The starting design was a 72-residue helical minibinder set against a largely helical patch of a DUF4240 domain-containing protein from Polyangiaceae.

Target sequence: MEDEQPFRPTDISEWFWTLIRKAGKNRETLRALLSTLSRDEIHRFHREFEDASVELQTDPFLQHIDEDESEDGVEDIANWVVSQGFEVYQDVWDHPSHIPPHVDVGNREDLYGIAGEVYAARFSQSIGEHEEEDDEENDDDDD

Starting binder sequence: MSPEEYFKSLSPEELEEYIESLEGQKNNITEEVLVLVSTALTKAKTEEQQQRLLKAIQRYRPDIWRFLFEDN

Structure prediction before any mutation:
């Protein structure tokens, strides 16, 4: 049985990268954009952000990050790269040594978490408890 | 008090009026304006409240509306 195809930056939708670009590294711009989307779309944005970020949190990128960075620090770096948009993300993907070795904690350009904040504020529910309309549980078995 | 704290203290109606008061200002879209708009949209819990705010933005600050919702 063949494995799933390896991840590519274009597996993250053009829709997602367009929203990131429109946000212009500004958290409040993204908040405004996401506040006008449906519940499912806000969740989709959150999921695509995490999908893109997690791919940068392992080798070959991890070996270029400062050795004293915690797991949370590695995540912050990956989230920062996603927040910079498709061109920066693709450049890092193609050239792992371009990943920043650290980023400032609390950087206002980091866009991770905004979807969760909007979702919670609008729907009074954690985004992690999201259930899509008419969708059954995903049949993905990743033991 | 930060702009975020101030705007969060306002009612949706007060936020809409604040947006309307920006008509004709020849300002860049500043961080303070973005906080105002994002706060208003987040506090608009009903579809009707959201539509009123979106129409107010489009009418009184079409530059903000285009910045957020049209291709650039």
């Amino acid at each position: 049985m063949e494995d799933e195809q390896p991840f590519r930056p274009t597996d993250i939708s053009e829709w997602f990268w367009t929203l990131i670009r429109k946000a212009g590294k500004n958290r409040e711009t993204l908040r405004a954009l996401l506040s006008t989307l449906s519940r499912d779309e806000i969740h989709r944005f959150h999921r695509e952000f995490e999908d893109a970020s997690v791919e940068l949190q392992t080798d070959p990128f991890l070996q270029h990050i400062d050795e004293d960075e915690s797991e949370d620090g590695v995540e912050d770096i990956a989230n920062w790269v996603v927040s910079q948009g498709f061109e920066v993300y693709q450049d890092v993907w193609d050239h792992p040594s371009h990943i920043p070795p650290h980023v400032d904690v609390g950087n206002r350009e980091d866009l991770y978490g905004i979807a969760g904040e909007v979702y919670a504020a609008r729907f009074s529910q954690s985004i992690g408890e999201h259930e899509e309309e008419d969708d059954e549980e995903n049949d993905d078995d990743d033991d | 008090m930060s702009p975020e704290e101030y705007f969060k203290s306002l009612s949706p109606e007060e936020l809409e009026e604040y947006i309307e008061s920006l008509e004709g200002q020849k300002n860049n879209i500043t961080e303070e304006v973005l906080v105002l708009v994002s706060t208003a949209l987040t506090k608009a819990k009903t579809e009707e409240q959201q539509q009123r705010l979106l129409k107010a933005i489009q009418r009184y600050r079409p530059d903000i509306w285009r910045f957020l919702f049209e291709d650039n």

All structures and outcomes here were computed, and none was measured in a laboratory.

From the binder's third helix, E31 hydrogen-bonded to target N26, V35 and S38 met target E28, and S38 and L41 lay against target A32. Binder K45, in a loop, and Q50, in the fourth helix, hydrogen-bonded to the backbone of target A121 and S35, respectively. In the binder's fifth helix, F67, L68 and F69 covered target T29, A32, L33 and T36, and the backbone of the following residue, E70, bonded to target K22. Every mutation was made in the binder, and each mutant was compared with the working design, the best found up to that point.

With V35Y, the binder's engagement with the target was predicted to be impaired. The tyrosine rested against target E28 as the valine had, and binder D71 gained a salt bridge to target R21. These contacts do not explain the decline, though a large ring may have suited this spot less well than a compact side chain.

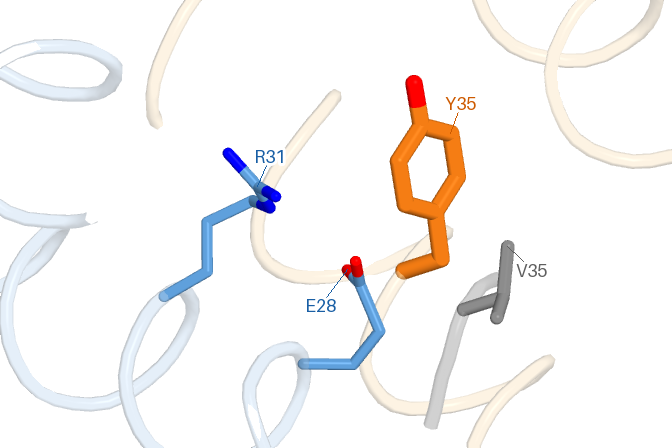
V35Y beside target E28 and R31, with the old side chain in gray, the new one in orange and target residues in blue. These views use one predicted model apiece and draw its polar contacts as dashes; the text counts only contacts that most of the models share.

After E31M, modelled binding moved downward. The glutamate had hydrogen-bonded to N26, in a target loop, and the methionine mutant could not be placed reliably. Methionine is a poor hydrogen-bond partner, so the loss of that polar link was a plausible cause.

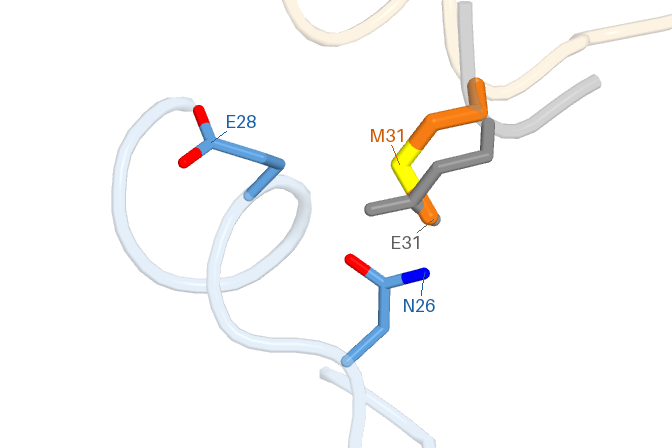
E31M with target N26 and E28.

For K45R, the prediction showed essentially no change in binding. Arginine kept the hydrogen bond that lysine had made to the backbone of target A121. Both side chains are long, positively charged donors, which probably made them interchangeable here.

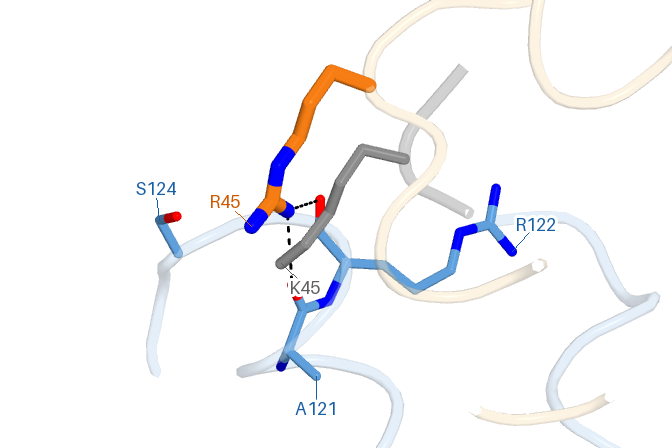
K45R near target A121, R122 and S124.

Set against the working design, F69P scored far worse in predicted binding. The phenylalanine had covered target L33 and T36, and without it no dependable complex emerged. Proline offers much less nonpolar surface and lacks the backbone NH used in helical hydrogen bonding, so it may have damaged both the contact and the fifth helix.

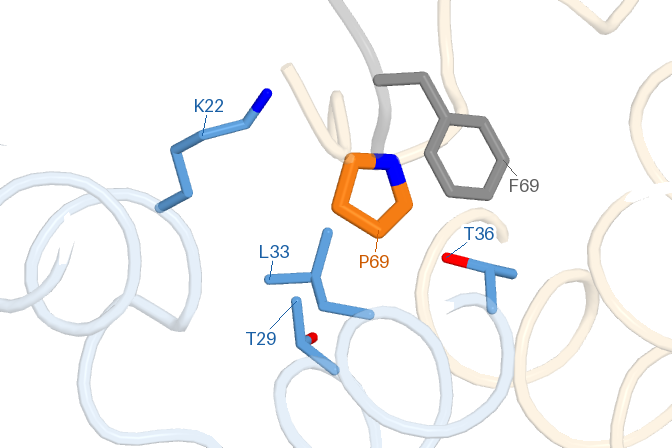
F69P laid onto the earlier design's pose, with target K22, T29, L33 and T36.

V37W was predicted to reduce affinity sharply. This third-helix valine had made no consistent contact with the target, yet the tryptophan left the binder's position uncertain. The effect was presumably indirect, perhaps through crowding of the binder's own helices.

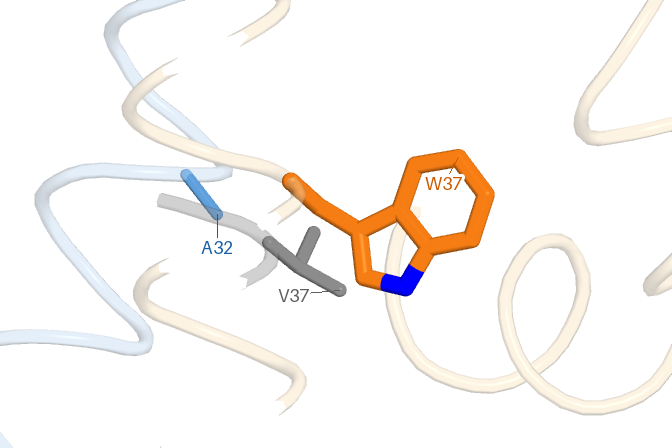
V37W and target A32.

With K45E in place, binding was expected to stay about level. Glutamate gave up the hydrogen bond to target A121 and found no lasting replacement, while binder F67 gained contact with target K22. Since even a charge reversal was tolerated, the original bond appeared dispensable, although the new contact may have offset its loss.

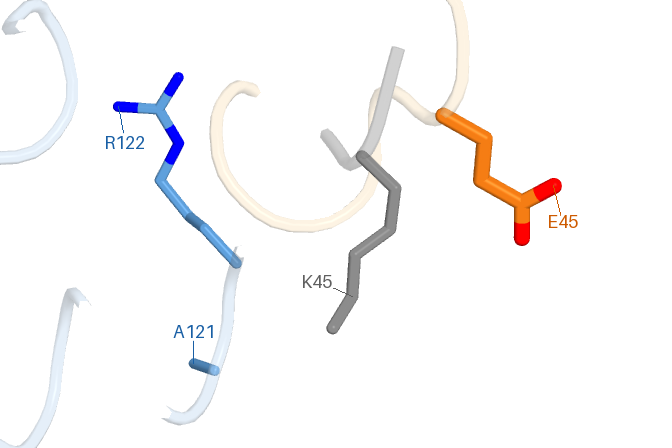
K45E near target A121 and R122.

When the binder took on L68G, its predicted engagement was severely impaired. The leucine had sat against A32 and L33, a nonpolar patch on a target helix, and the mutant had no trustworthy placement. Glycine removes the whole side chain and makes a helix more flexible, and either could have undone this contact.

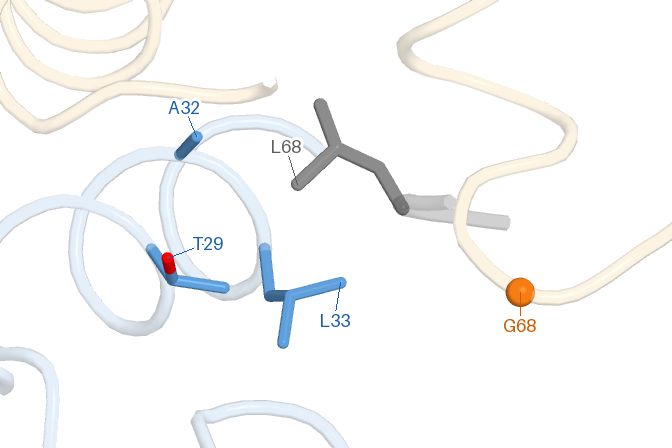
L68G superimposed on the earlier design's pose, with target T29, A32 and L33.

According to the model, E31R moved binding steeply downward. The arrangement in which glutamate bonded to target N26 gave way to an uncertain one. Arginine can form hydrogen bonds, but it is longer, oppositely charged and a donor rather than an acceptor. Together with E31M, this suggested a site that preferred a carboxylate.

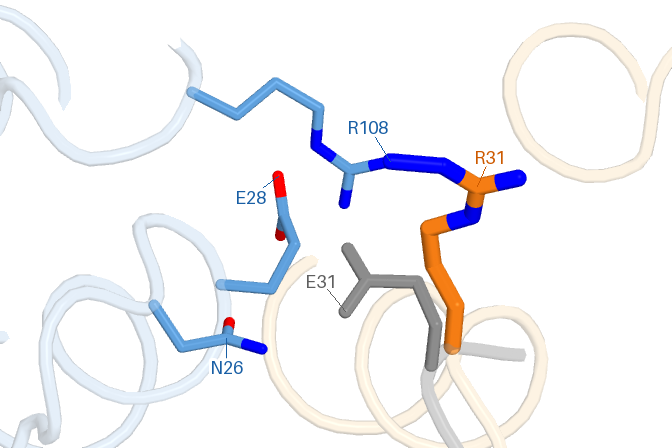
E31R with target N26, E28 and R108.

For K45L, the predicted direction was strongly downward, and the complex could no longer be modelled with confidence. Losing lysine's bond to target A121 was not a sufficient explanation, because K45E had lost it harmlessly. Lysine, arginine and glutamate are all charged and easily hydrated, so this binder loop may have needed a polar residue of either sign.

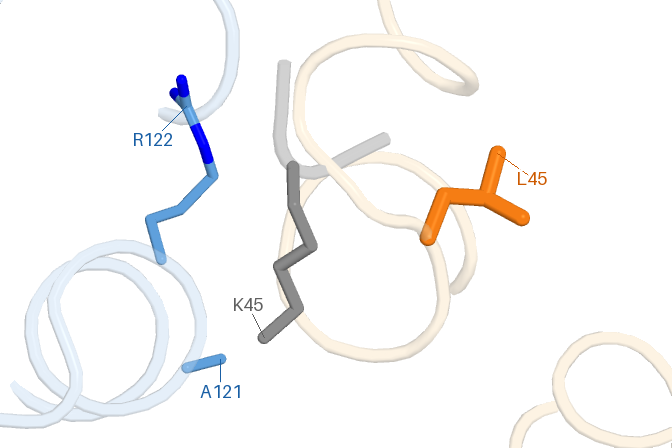
K45L laid onto the earlier design's pose, near target A121 and R122.

Compared with the working design, V35A came out worse in modelled binding. Valine had fitted against target E28, whereas alanine only grazed it. Even a charged residue such as glutamate has methylene groups for a neighbor to lean on. With both tyrosine and alanine disfavored, valine seemed well sized for the space.

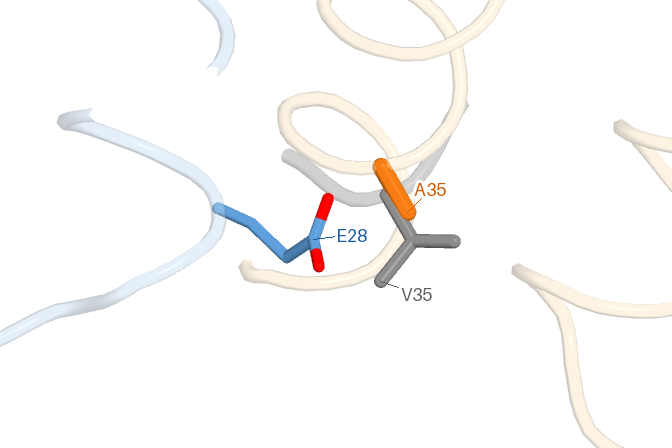
V35A beside target E28.

V37A was a strongly affinity-reducing mutation in the prediction. There had been no stable target contact to lose, but the binder again lacked a well-defined position. Enlarging and shrinking this valine had now both been costly, which pointed to a role in the binder's internal packing.

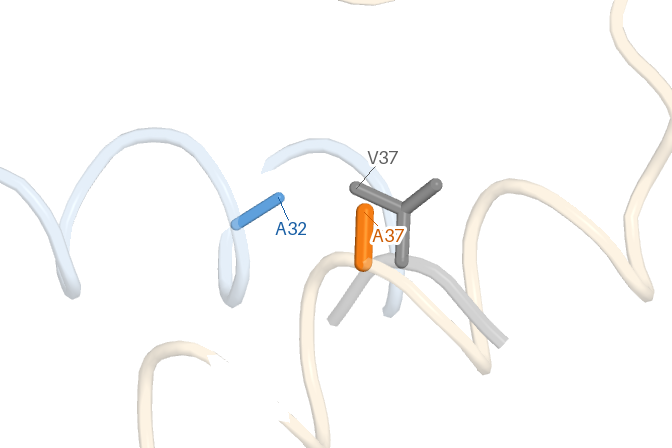
V37A and target A32.

Once S38L was introduced, binding was expected to decrease greatly. The serine had hydrogen-bonded to target E28 while tucked against target R31 and A32, and no convincing complex formed with leucine. The mutation removed a hydroxyl and added bulk where the two helices ran close together, so crowding was a reasonable suspect.

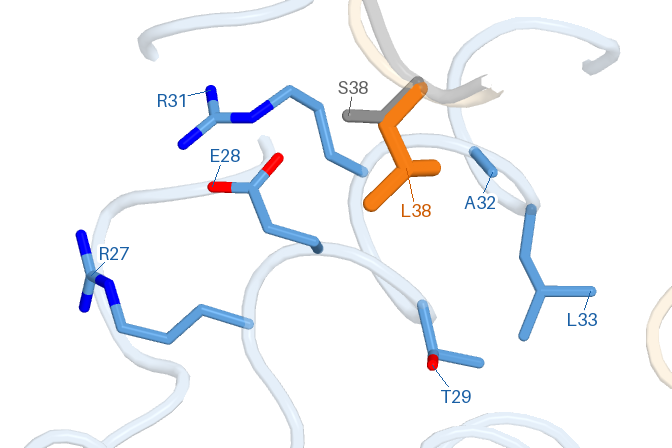
S38L on the earlier design's pose, with target residues including E28, R31 and A32.

With L68D, engagement was predicted to suffer badly. Leucine's contact with target A32 and L33 was replaced by an unreliable placement. Aspartate would have had to shed water to sit on that nonpolar surface, with little in return. Glycine and aspartate together argued that this position needed hydrophobic bulk.

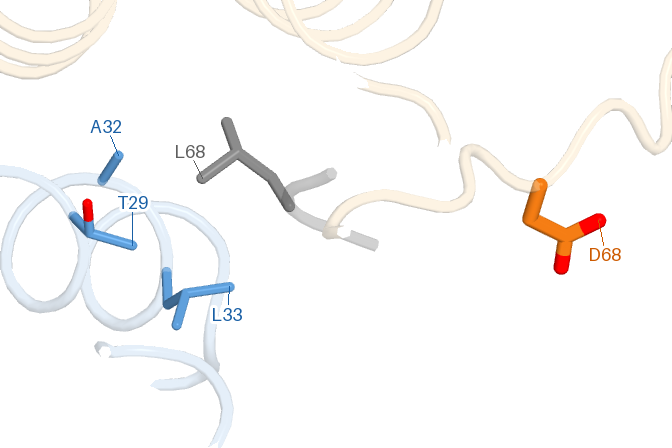
L68D superimposed on the earlier design's pose, with target T29, A32 and L33.

Modelled binding moved downward after L34I. The third-helix leucine had only brushed target N26, E28 and T29, while isoleucine pressed more closely on the latter two. More contact thus came with a poorer outcome. Isoleucine branches nearer the backbone and may have sat less comfortably in the helix, but the contacts themselves gave no answer.

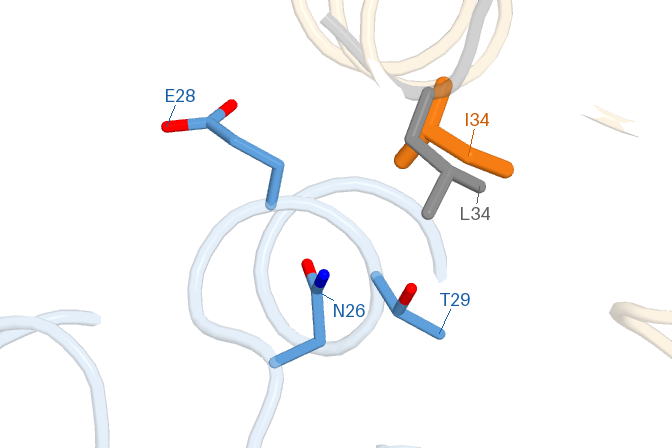
L34I with target N26, E28 and T29.

For F69E, the computed change in binding was large and downward. The aromatic ring over target L33 and T36 was gone, and the binder's position became doubtful. Glutamate is well tolerated in helices, so this mutant, more clearly than F69P, suggested that the patch required nonpolar cover.

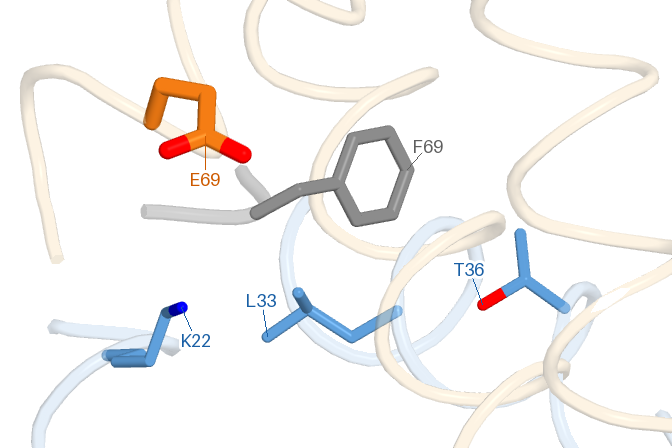
F69E laid onto the earlier design's pose, with target K22, L33 and T36.

Relative to the working design, L41V was predicted to bind less well. Leucine had reached target A32, whereas the shorter valine met target S35. Binder L34 picked up target A32 and binder F67 picked up target K22, but binder Q50 lost its hydrogen bond to the backbone of target S35. The shortening seemed to have shifted the interface, and the new contacts apparently did not compensate.

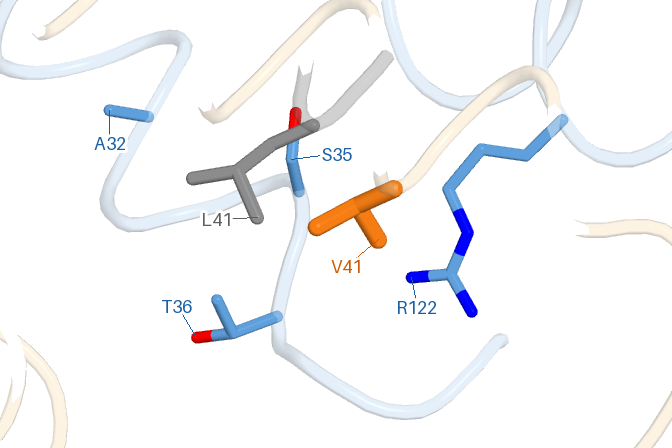
L41V among target A32, S35, T36 and R122.

V33Q was predicted to enhance affinity, and it became the working design. Neither valine nor glutamine at this third-helix position touched the target consistently, so the contacts did not account for the gain. Glutamine is more polar and favors helices more than valine does, and it may have steadied the binder itself.

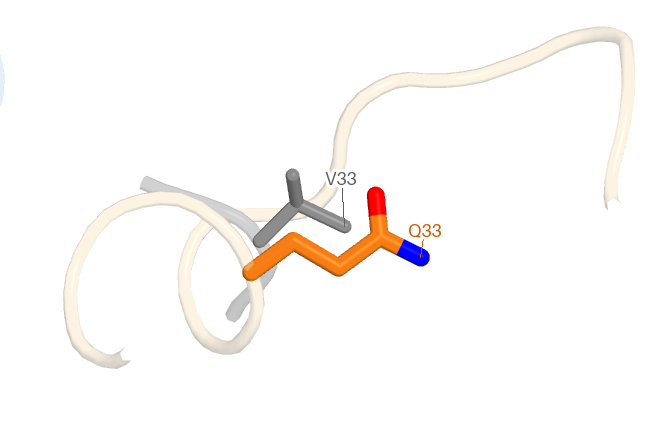
V33Q, with no target residue close enough to be drawn.

When Q50W was added to the V33Q design, binding was expected to increase greatly, and this mutation was also carried forward. Tryptophan preserved glutamine's hydrogen bond to the backbone of target S35 and added contact with target T36 and R122. An indole pairs an NH donor with a broad, flat face, which probably let it keep the polar link while covering more surface.

The rest of the interface adjusted. Binder E31 settled against target E28, and binder L34 against target T29 and A32. Binder S38 and T42 lost hydrogen bonds to target E28 and S35, respectively, and binder L41 left target A32, so those interactions were evidently not essential in this setting.

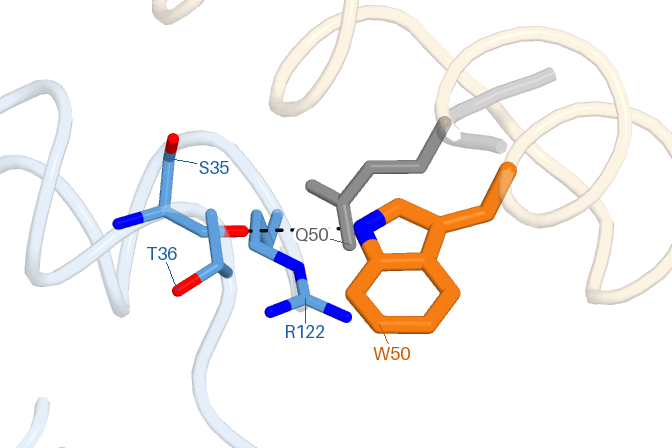
Q50W with target S35, T36 and R122.

When the V33Q/Q50W design took on F69M, its predicted engagement was enhanced, and the mutation was kept. By then the phenylalanine rested only on target T36. Methionine held that contact, while binder F67 lost touch with target L33, so no added contact explained the gain. Unlike proline or glutamate, methionine supplies a long nonpolar side chain, and its flexibility may have allowed a better fit than the rigid ring.

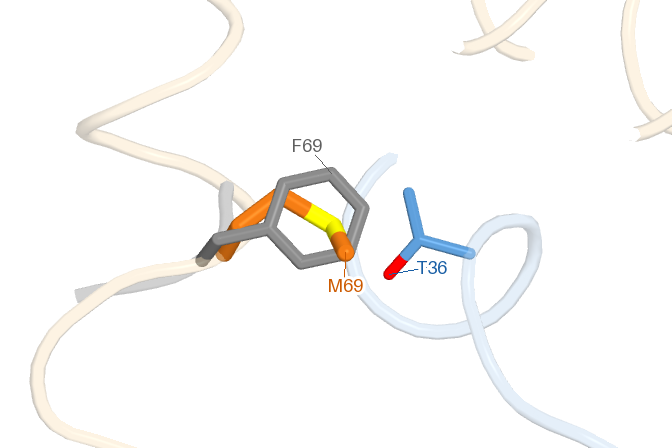
F69M beside target T36.

The best design overall was V33Q/Q50W/F69M, with far better predicted binding than the starting design and a confidently modelled interface.

Final binder sequence: MSPEEYFKSLSPEELEEYIESLEGQKNNITEEQLVLVSTALTKAKTEEQWQRLLKAIQRYRPDIWRFLMEDN

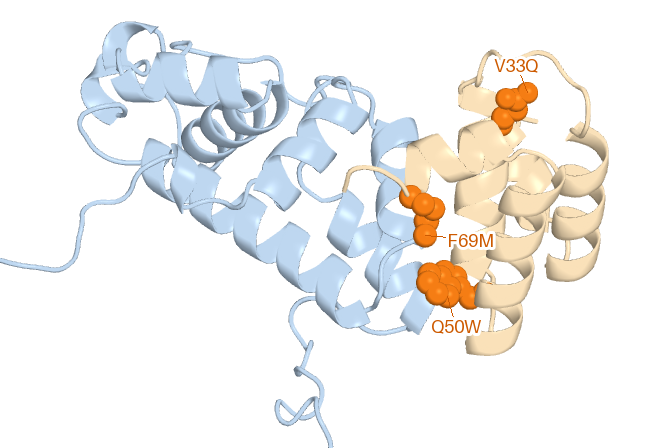
The whole final complex, with the target in pale blue, the binder in pale orange and the side chains that differ from the start as orange spheres.

In sum, the predictions favored nonpolar cover along the target helix bearing T29, A32, L33 and T36. Binder position 68 did well with leucine, and position 69 with phenylalanine or, better, methionine. Acidic residues at either position, glycine at 68 and proline at 69 were to be avoided. The largest gain came from tryptophan at binder position 50, which bonded to the backbone of target S35 and in the final complex lay against target T36, L37 and R122. Binder F67, E70 and N72 also met target K22, although none of them was varied.

Along the binder's third helix, the predictions favored glutamate at 31, facing target N26, over methionine or arginine. They preferred leucine at 34 and 41 to the beta-branched replacements tried, and valine at 35 to a much larger or smaller residue. At 38 they favored serine over leucine, probably for its small size, since its hydrogen bond was lost in a better design. Among binder positions with little or no essential target contact, they favored keeping valine at 37, placing glutamine at 33, and using a charged residue of either sign, rather than leucine, at 45.